The target is a thiamine-binding protein domain-containing protein from saccharomyceta.

Target sequence: MDPKTIETPASCYVDFCLVPVGTGNVSVANEVAEVQKLLKASGLKYTMHSAGTTVEGNWDEVMRVIGQAHTVVHRGGVQRVQTSMRVGSRTDKKQTAEDKVKRVQDILASS

Starting binder sequence: SSAREEFVEFARQEFYLLPDDGEDYLEREQVLLAAYWVIREFIDDFKLSARAWQYMVDFAEKSSDRIYFEQFKQAMLDFFRSQ

The two are predicted to dock like this:
């Protein structure tokens, strides 16, 4: 099996928390703001929590944006950044709860 | 086999995923990584989650450079007791 012939999943759901380490500063407000700017520019579906971020989309795009968040923080002079994340992907269901609500509303509107 | 025991075991698992090899403590910022997952697991209410997060930020700010599991555990339990 040649790994180069194996594509990544089309989509994923990621819950992550990103922090600078070794700075002595426990405030993450700047990091949260940079993550939000990147996610907004990416067009990915995301939700900011007071404690972290959930994001959904193409596997490669989501992982790239999280990597870009590390780069932005490093550019600010932080030598070590650590992210904890939990990643899910599935192939058996394509609709979200929001999609189901929208479909019901579409049906009601067409009658 | 109580809700408290379930909480403590989950918090222990999250805490001990983070130390460097052979260490049994966290740096201040790493405490926030462990706290995030505990908060996500046990608190569904957005406002309560935000208060829990700020409580742990304050805890980490006042702590030493090395935070051991018992300190982390007690901080989280103290938060819940105060609610």
């Amino acid at each position: 099996m040649d790994p180069k012939t194996i594509e990544t999943p089309a989509s994923c759901y990621v819950d992550f928390c990103l922090v600078p380490v070794g700075t002595g500063n426990v405030s993450v407000a700047n990091e949260v703001a940079e993550v939000q700017k990147l996610l907004k520019a990416s067009g990915l579906k995301y939700t900011m929590h007071s404690a972290g971020t959930t994001v959904e989309g193409n596997w490669d795009e989501v992982m790239r944006v999280i990597g870009q968040a590390h780069t932005v923080v490093h550019r600010g002079g932080v030598q070590r950044v650590q992210t904890s994340m939990r990643v899910g992907s599935r192939t058996d269901k394509k609709q979200t709860a929001e999609d189901k609500v929208k479909r019901v509303q579409d049906i009601l509107a067409s009658s | 086999s109580s809700a408290r025991e379930e909480f403590v075991e989950f918090a222990r698992q999250e805490f001990y995923l983070l130390p460097d090899d052979g260490e049994d403590y966290l740096e201040r910022e790493q405490v926030l990584l462990a706290a995030y997952w505990v908060i996500r697991e046990f608190i569904d209410d957005f406002k309560l989650s935000a208060r829990a997060w700020q409580y742990m930020v304050d805890f980490a700010e006042k702590s030493s450079d090395r935070i051991y599991f018992e300190q982390f555990k007690q901080a989280m339990l103290d938060f819940f007791r105060s609610q």

Every structure and every effect on binding described here is a computer model's estimate, presumably reasonable but never measured.

What happens when the binder receives Arg28→Tyr + Tyr36→Phe? It scores far below the starting design. Both sites are on the binder's second helix, where Arg28 rests against the target's Val26, and Tyr36 hydrogen-bonds to the target's Asp15 while lying against Cys17, Ala51 and Gly52. Phenylalanine lacks the hydroxyl for that bond, a plausible cost, but the variant cannot be placed reliably and neither replacement is tested alone. The start remains the working design, which changes only when a round beats it.

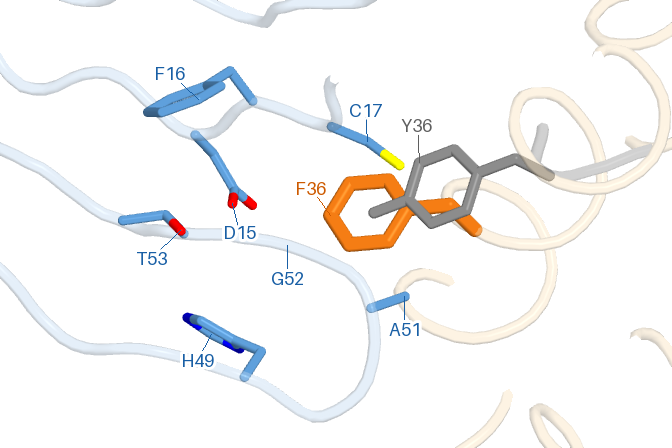
Tyr36→Phe near the target's Asp15, Cys17, Ala51 and Gly52, with the old side chain gray, the new one orange and target residues blue. Here and below, any dashes link polar atoms that lie close in one sampled model; only those that persist from model to model count as bonds in the text.

How does Glu27→Ser + Arg40→Tyr + Ala50→Lys fare? Predicted binding is reduced. The binder's loop residue Glu27 forms a salt bridge with the target's Arg80, and its Arg40, on the second helix, forms one with the target's Asp15. Ala50, on the third helix, only grazes the target's Ser50. The new arrangement is uncertain, but neutral serine and tyrosine cannot preserve those charge pairs.

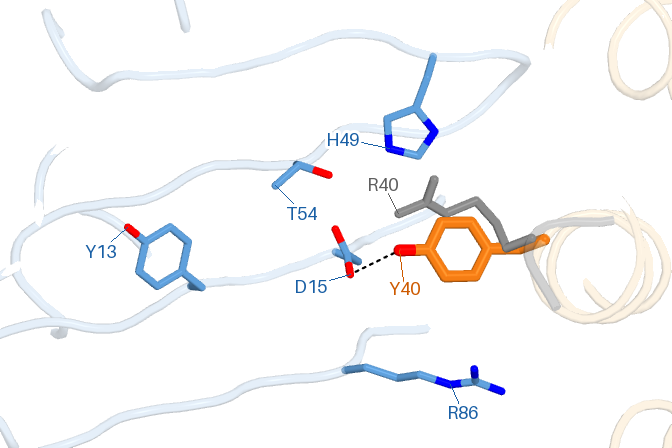
Arg40→Tyr near the target's Asp15 and His49.

What comes of Asp20→Glu + Glu27→Asp + Ser49→Val? The variant scores below the working design. Both acidic loop residues originally pair with the target's Arg80, while Ser49, on the third helix, brushes the target's Ser50. The charges survive but their reach changes, which may matter, although the model finds no dependable placement to confirm it.

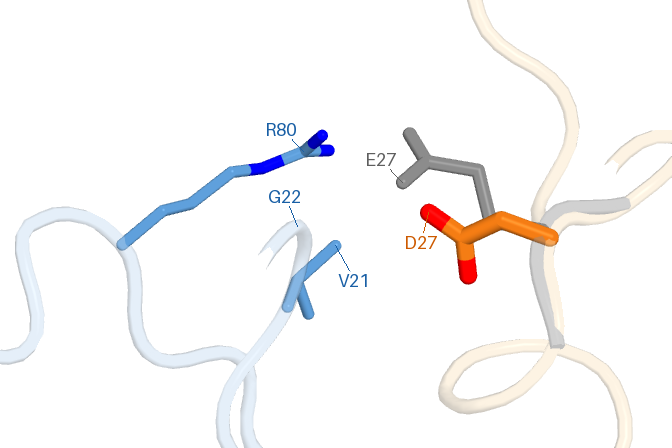
Glu27→Asp near the target's Val21, Gly22 and Arg80, with the variant laid onto the earlier pose.

What is the effect of Glu29→Asp + Leu32→Phe, both on the second helix? Predicted binding falls. The binder's Glu29 hydrogen-bonds to the target's loop backbone at Gly22, Thr23 and Gly24, and to the Thr23 side chain. Its Leu32 leans on the target's Val26. Aspartate may be too short and phenylalanine too bulky, but the variant's position is too uncertain to tell.

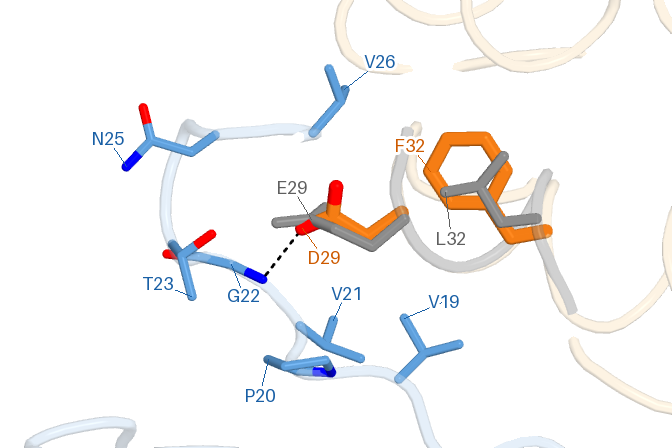
Glu29→Asp + Leu32→Phe beside the target's stretch from Val19 to Val26.

Where does Leu33→Ile + Ala50→Asp leave the design? Predicted binding is essentially unchanged, so neither replacement is kept. On the second helix, Leu33 meets the target's Cys17, Val19 and Gln82, and isoleucine retains the latter two. Asp50 makes no lasting contact, while the binder's Trp37 gains a hydrogen bond to the target's Ser84. The small losses and the gain may offset each other.

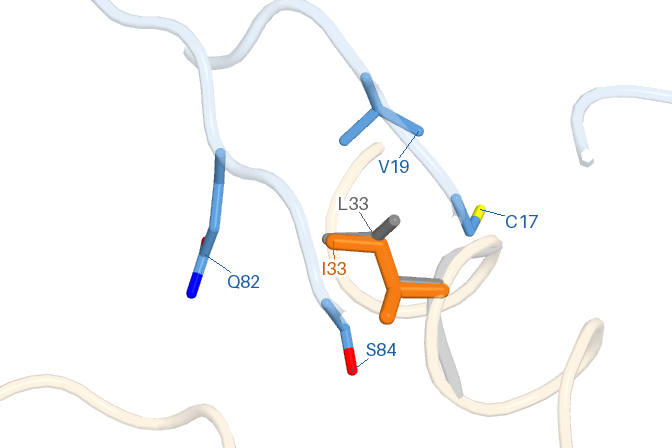
Leu33→Ile near the target's Cys17, Val19, Gln82 and Ser84, with the old binder laid onto the new pose.

What does Asp20→Gln + Arg40→Lys do? It scores above the working design, and both replacements are carried forward. Gln20 trades the salt bridge with the target's Arg80 for a hydrogen bond and also touches Gln82. Lys40 gives up the target's His49 but lies against Asp15, still paired by charge. The binder's Leu18 backbone now bonds to the target's Gln82, and its Glu27 gains contact with the target's Val21 and a bond to the Gly22 backbone. A better-seated binder loop may explain the gain.

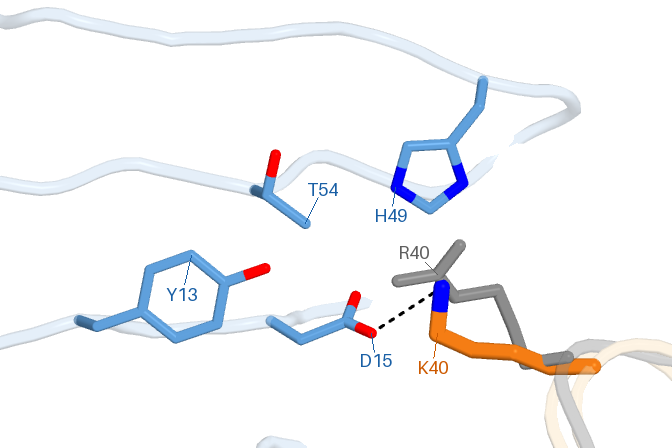
Arg40→Lys near the target's Asp15 and His49.

How does the binder respond to Glu23→Gln + Leu33→Ile? Predicted binding is improved, and this becomes the working design. Loop position 23 has no stable target contact before or after. Ile33 holds the target's Cys17, Val19 and Gln82 but releases Ser84, which now hydrogen-bonds to the binder's Trp37. The binder's Gln20 loses its contact with the target's Gln82. Isoleucine brought no net gain in its earlier pairing, so the benefit may depend on the surrounding sequence or on removing the charge at 23.

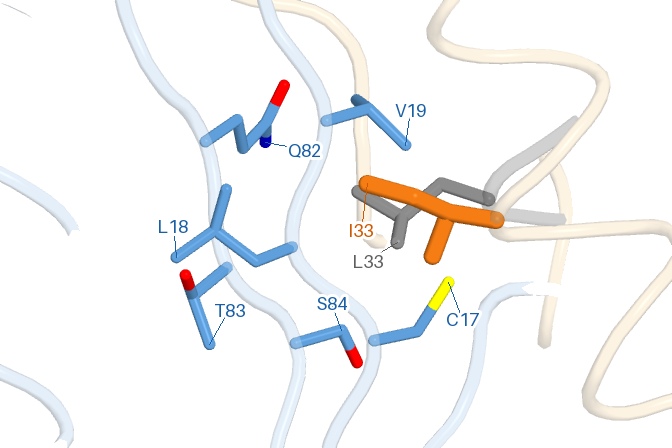
Leu33→Ile among the target's Cys17, Val19, Gln82 and Ser84.

What follows from Glu29→Leu + Phe46→Trp + Glu61→Asp? Predicted binding drops sharply. Leu29 finds hydrophobic company in the target's Val19, Pro20, Val26 and Val28, but cannot make glutamate's hydrogen bonds to the Gly22–Gly24 loop. On the third helix, position 46 still has no steady partner, and Asp61 keeps the contact with the target's Val26. The missing bonds are the likeliest cause, despite a new one from the binder's Arg28 to the target's Gly24 backbone.

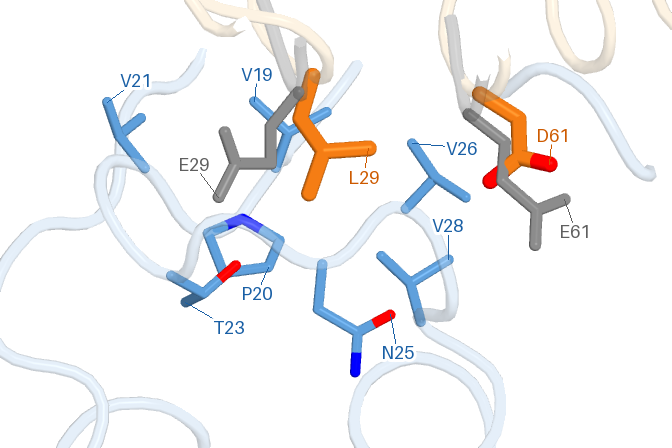
Glu29→Leu + Glu61→Asp near the target's Val19, Pro20, Thr23, Val26 and Val28.

How does Glu27→Met + Ala60→Ser compare? It scores well below the working design. Met27 lies against the target's Val21 and Gly22, but glutamate's salt bridge to Arg80 and hydrogen bond to the Gly22 backbone are gone. Position 60, on the third helix, just skims the target's Val26 either way. Nonpolar contact appears a poor substitute for the carboxylate at 27.

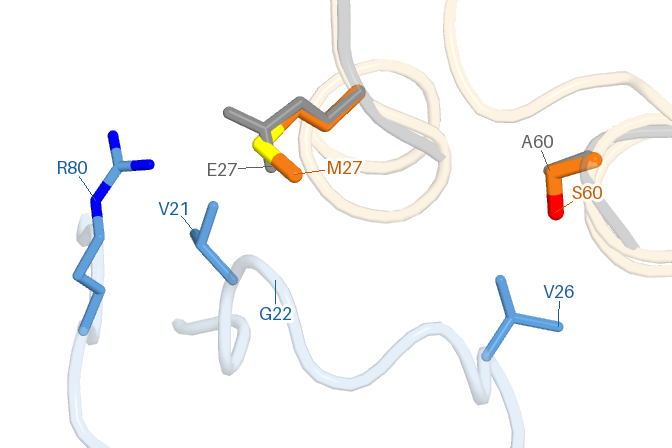
Glu27→Met + Ala60→Ser near the target's Val21, Gly22, Val26 and Arg80, with the old binder laid onto the new pose.

What results from Gln30→Arg + Ser49→Gly? Predicted binding is greatly reduced. Arg30, on the second helix, keeps glutamine's hydrogen bond to the target's Gln82 but loses Val21. The binder's Leu18 and Gln20 lose their bonds to the target's Gln82 and Arg80, and its Glu27 also leaves Val21. A long positive side chain near the target's Arg80 may unsettle this region. Position 49 has no regular partner, though glycine could loosen its helix.

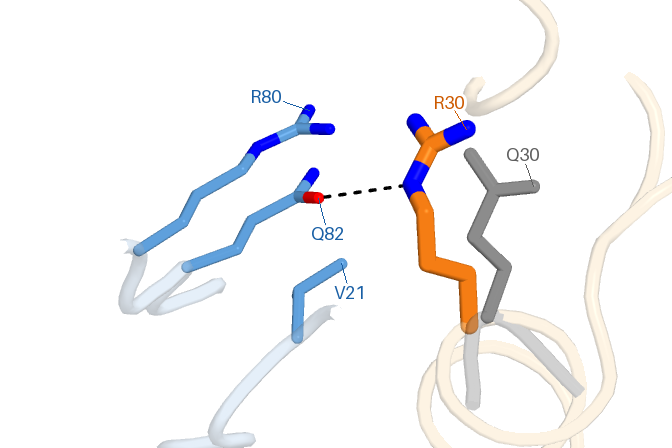
Gln30→Arg near the target's Val21, Arg80 and Gln82, with the old binder laid onto the new pose.

How does Glu27→Trp + Glu29→Gln turn out? The variant scores far lower. Trp27 keeps none of glutamate's contacts with the target's Val21, Gly22 and Arg80. Gln29 is close to glutamate in size, yet its only hydrogen bond is to the target's Thr23 backbone, probably because an amide accepts bonds from backbone NH groups less well than a carboxylate. The binder's Ile33 also slips off the target's Cys17.

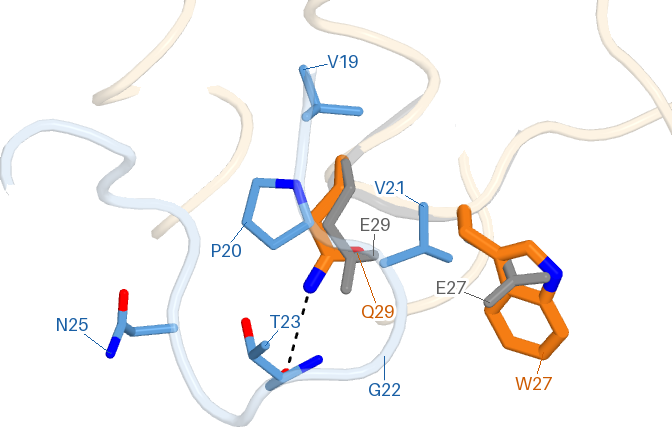
Glu27→Trp + Glu29→Gln beside the target's Val19 to Thr23, with the old binder laid onto the new pose.

What about Arg28→Lys + Ala50→Glu + Glu61→Asp? Predicted binding improves, and all three join the working design. Lys28 and Asp61 touch the target's Val26 just as their predecessors do, and position 50 remains without a steady partner, so the contacts do not explain the gain. Asp61 is evidently tolerated here, which supports suspecting Leu29 in the earlier round that included both.

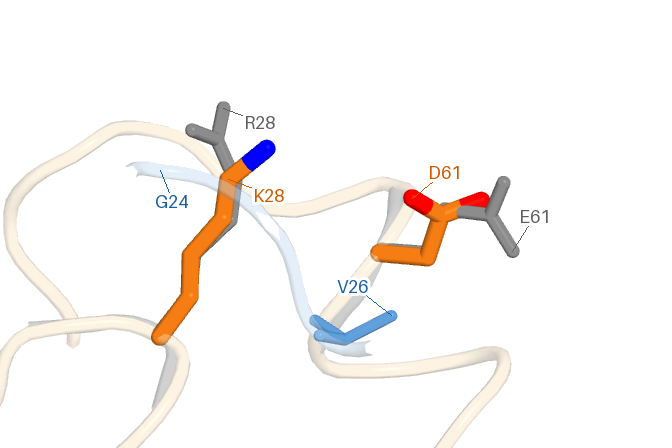
Arg28→Lys + Glu61→Asp near the target's Gly24 and Val26, with the old binder laid onto the new pose.

How does the design do with Leu17→Lys + Glu29→Val + Glu41→Lys? It scores far below the working design. Val29 touches the target's Val19 and Val21 but forfeits the hydrogen bonds to the loop. On the first helix, Lys17 puts a positive charge beside the target's Arg86, which leucine only grazed, and Lys41, on the second, edges up to the target's Lys102. The binder's Leu18 and Gln20 lose their hydrogen bonds too. Lost bonds and charge repulsion may both contribute.

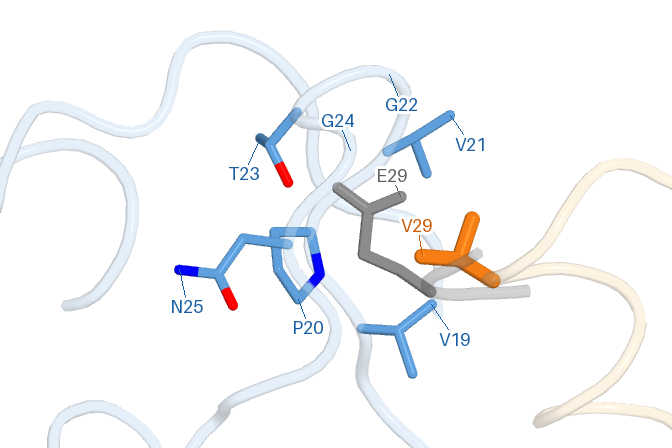
Glu29→Val beside the target's Val19 to Asn25.

What does Ser1→His + Ile33→Val bring? Predicted binding is reduced. The binder's first residue has no lasting target contact in either form. Val33 still meets the target's Cys17 and Val19 but no longer reaches Gln82, and the binder's Glu29 loses its bond to the target's Gly24 backbone. Valine, one carbon smaller than isoleucine, probably underfills the site.

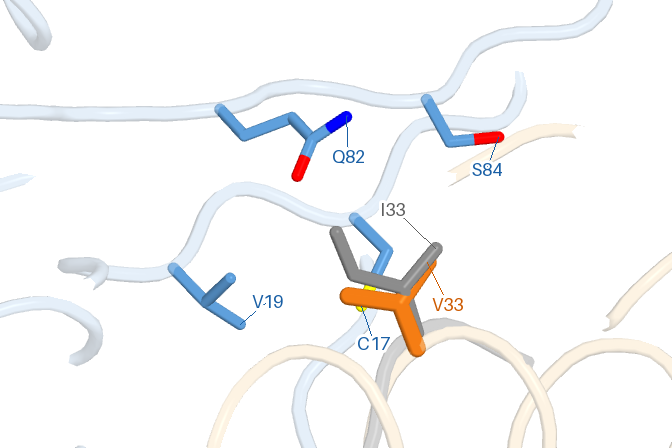
Ile33→Val near the target's Cys17, Val19, Gln82 and Ser84.

Where does Phe7→Tyr + Leu32→Lys + Lys40→Gln land? It scores a long way below the working design. Lys32 replaces leucine's hydrophobic contact with the target's Val26 by a hydrogen bond to its backbone. Gln40 hydrogen-bonds to the target's Asp15 but cannot form a salt bridge. Either exchange could be costly. Position 7, on the first helix, stays off the interface, and the target's His49 now meets the binder's Tyr36 instead of its Phe46.

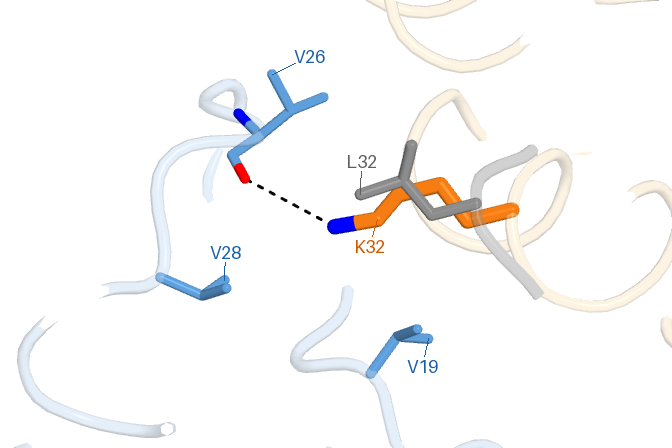
Leu32→Lys near the target's Val19, Val26 and Val28.

What is the outcome of Ala3→Pro + Glu29→Arg? Predicted binding is much reduced. Arg29 abandons the bonds to the target's Gly22–Gly24 loop, instead bonding to the backbone of Asn25 and Ser27 and forming a salt bridge with Glu31. These new partners apparently do not compensate, in keeping with every other replacement of Glu29. Position 3 makes no steady target contact, though proline might affect the start of the first helix.

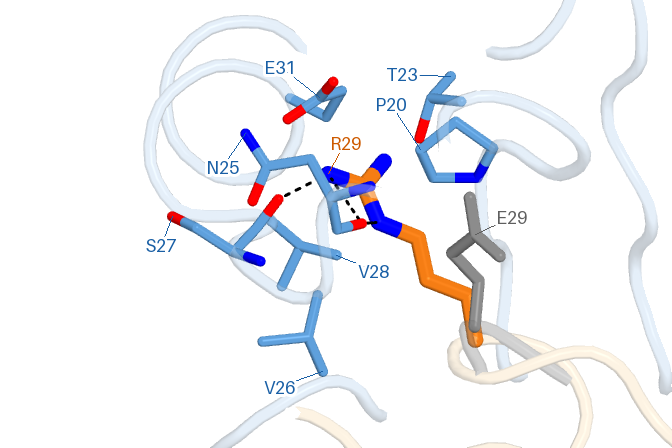
Glu29→Arg near the target's Thr23, Asn25, Ser27 and Glu31.

How does Phe7→Leu + Leu32→Phe + Ile33→Tyr score? It falls far below the working design. Leu32 and Ile33 fit against the target's Val26, Cys17, Val19 and Gln82, and adjacent aromatic rings may crowd that surface. Phe7 has no steady target contact but could support the binder's fold. With no trustworthy placement for the variant, both explanations are tentative.

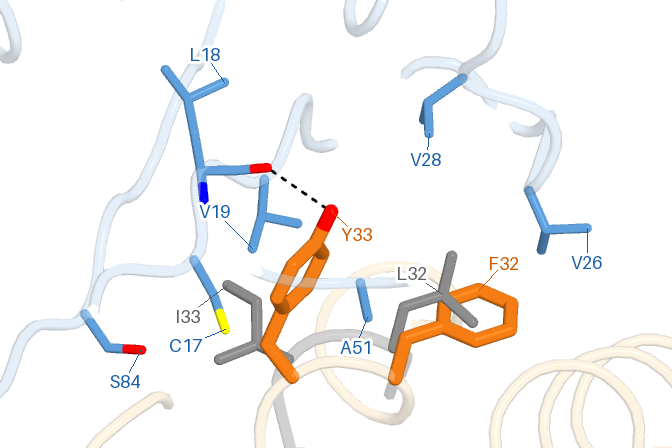
Leu32→Phe + Ile33→Tyr near the target's Cys17, Val19, Val26 and Ser84.

What happens with Gln20→Tyr + Phe46→Tyr? Predicted binding declines. Tyr20 lies against the target's Arg80 and Gln82 but lacks glutamine's hydrogen bond to Arg80, while Tyr46 preserves phenylalanine's contact with the target's His49. The clearer change is at 20, where a ring seems less suitable than the amide.

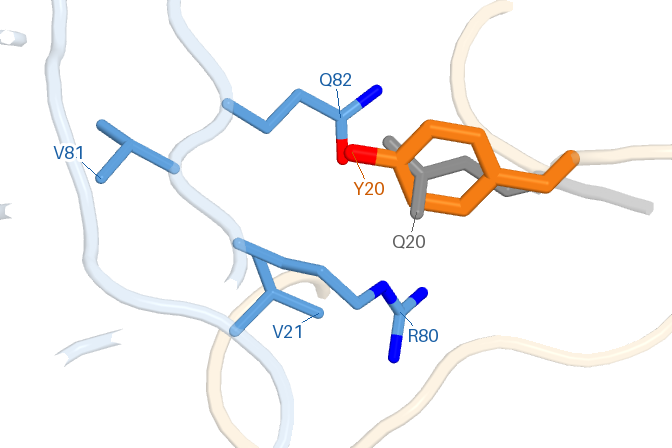
Gln20→Tyr near the target's Arg80 and Gln82.

What is the result of Leu17→Phe + Leu32→Ser + Asp44→Asn? The variant scores far below the working design. Small, polar Ser32 loses the target's Val26 and only brushes Cys17 and Val19. Phe17 and loop residue Asn44 have no stable partners. The binder's Glu29, Lys40 and Phe46 lose close contact with the target's Val19, Asp15 and His49, respectively, despite gains at its Tyr36 and Glu50. Losing leucine's hydrophobic bulk at 32 is a likely contributor.

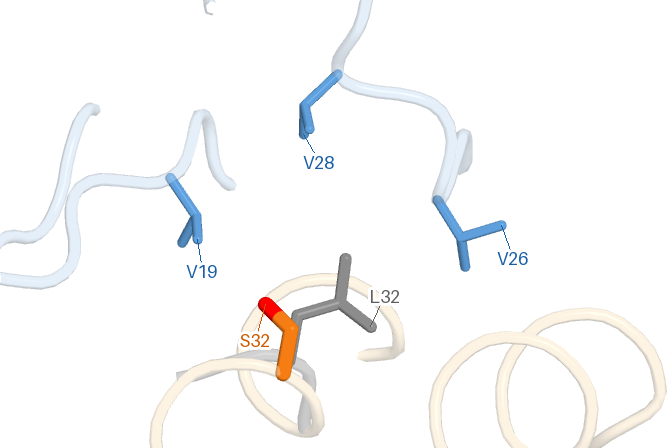
Leu32→Ser near the target's Val19, Val26 and Val28.

The best design overall is therefore the one from the twelfth round, carrying Asp20→Gln + Glu23→Gln + Arg28→Lys + Leu33→Ile + Arg40→Lys + Ala50→Glu + Glu61→Asp. It scores far above the start, and its interface is predicted with confidence.

Final binder sequence: SSAREEFVEFARQEFYLLPQDGQDYLEKEQVLIAAYWVIKEFIDDFKLSERAWQYMVDFADKSSDRIYFEQFKQAMLDFFRSQ

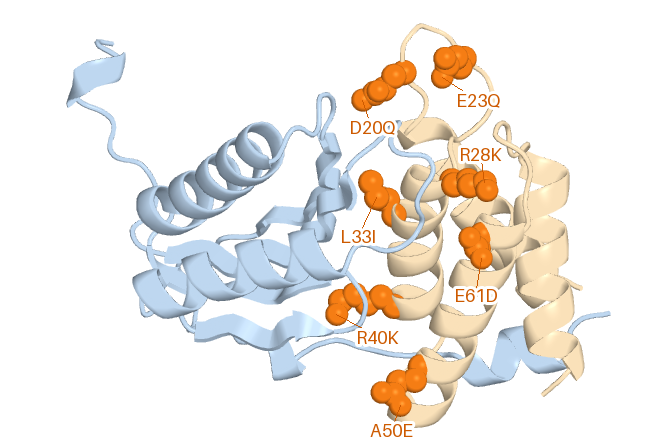
The final complex, with the target pale blue, the binder pale orange and side chains that differ from the start as orange spheres.

For this target, the predictions favor an interface built on the binder's second helix and the loop before it. Glu29 suits the target's Gly22–Gly24 backbone, and Glu27 reaches both Gly22 and Arg80. Neutral amides at binder positions 20 and 30 hydrogen-bond to the target's Arg80 and Gln82. Medium-sized aliphatic residues fit best at 32 and 33, with leucine against the target's Val26 and isoleucine against Cys17, Val19 and Gln82. The target's Asp15 is served by the binder's Tyr36 and a positive charge at 40.

Never varied, but present at the final interface, are the binder's Trp37 across the target's Asp15, Phe16 and Ser84–Arg86, its Glu14 paired with Arg86, and its Trp53 against Ser50 and Ala51. Since replacements always came in groups, individual preferences remain inferences. The predictions argue against replacing either loop-binding glutamate, removing the hydroxyl at 36 or the charge at 40, putting aromatic, smaller or polar side chains at 32 and 33, and adding positive charge near the target's Arg80 or Arg86.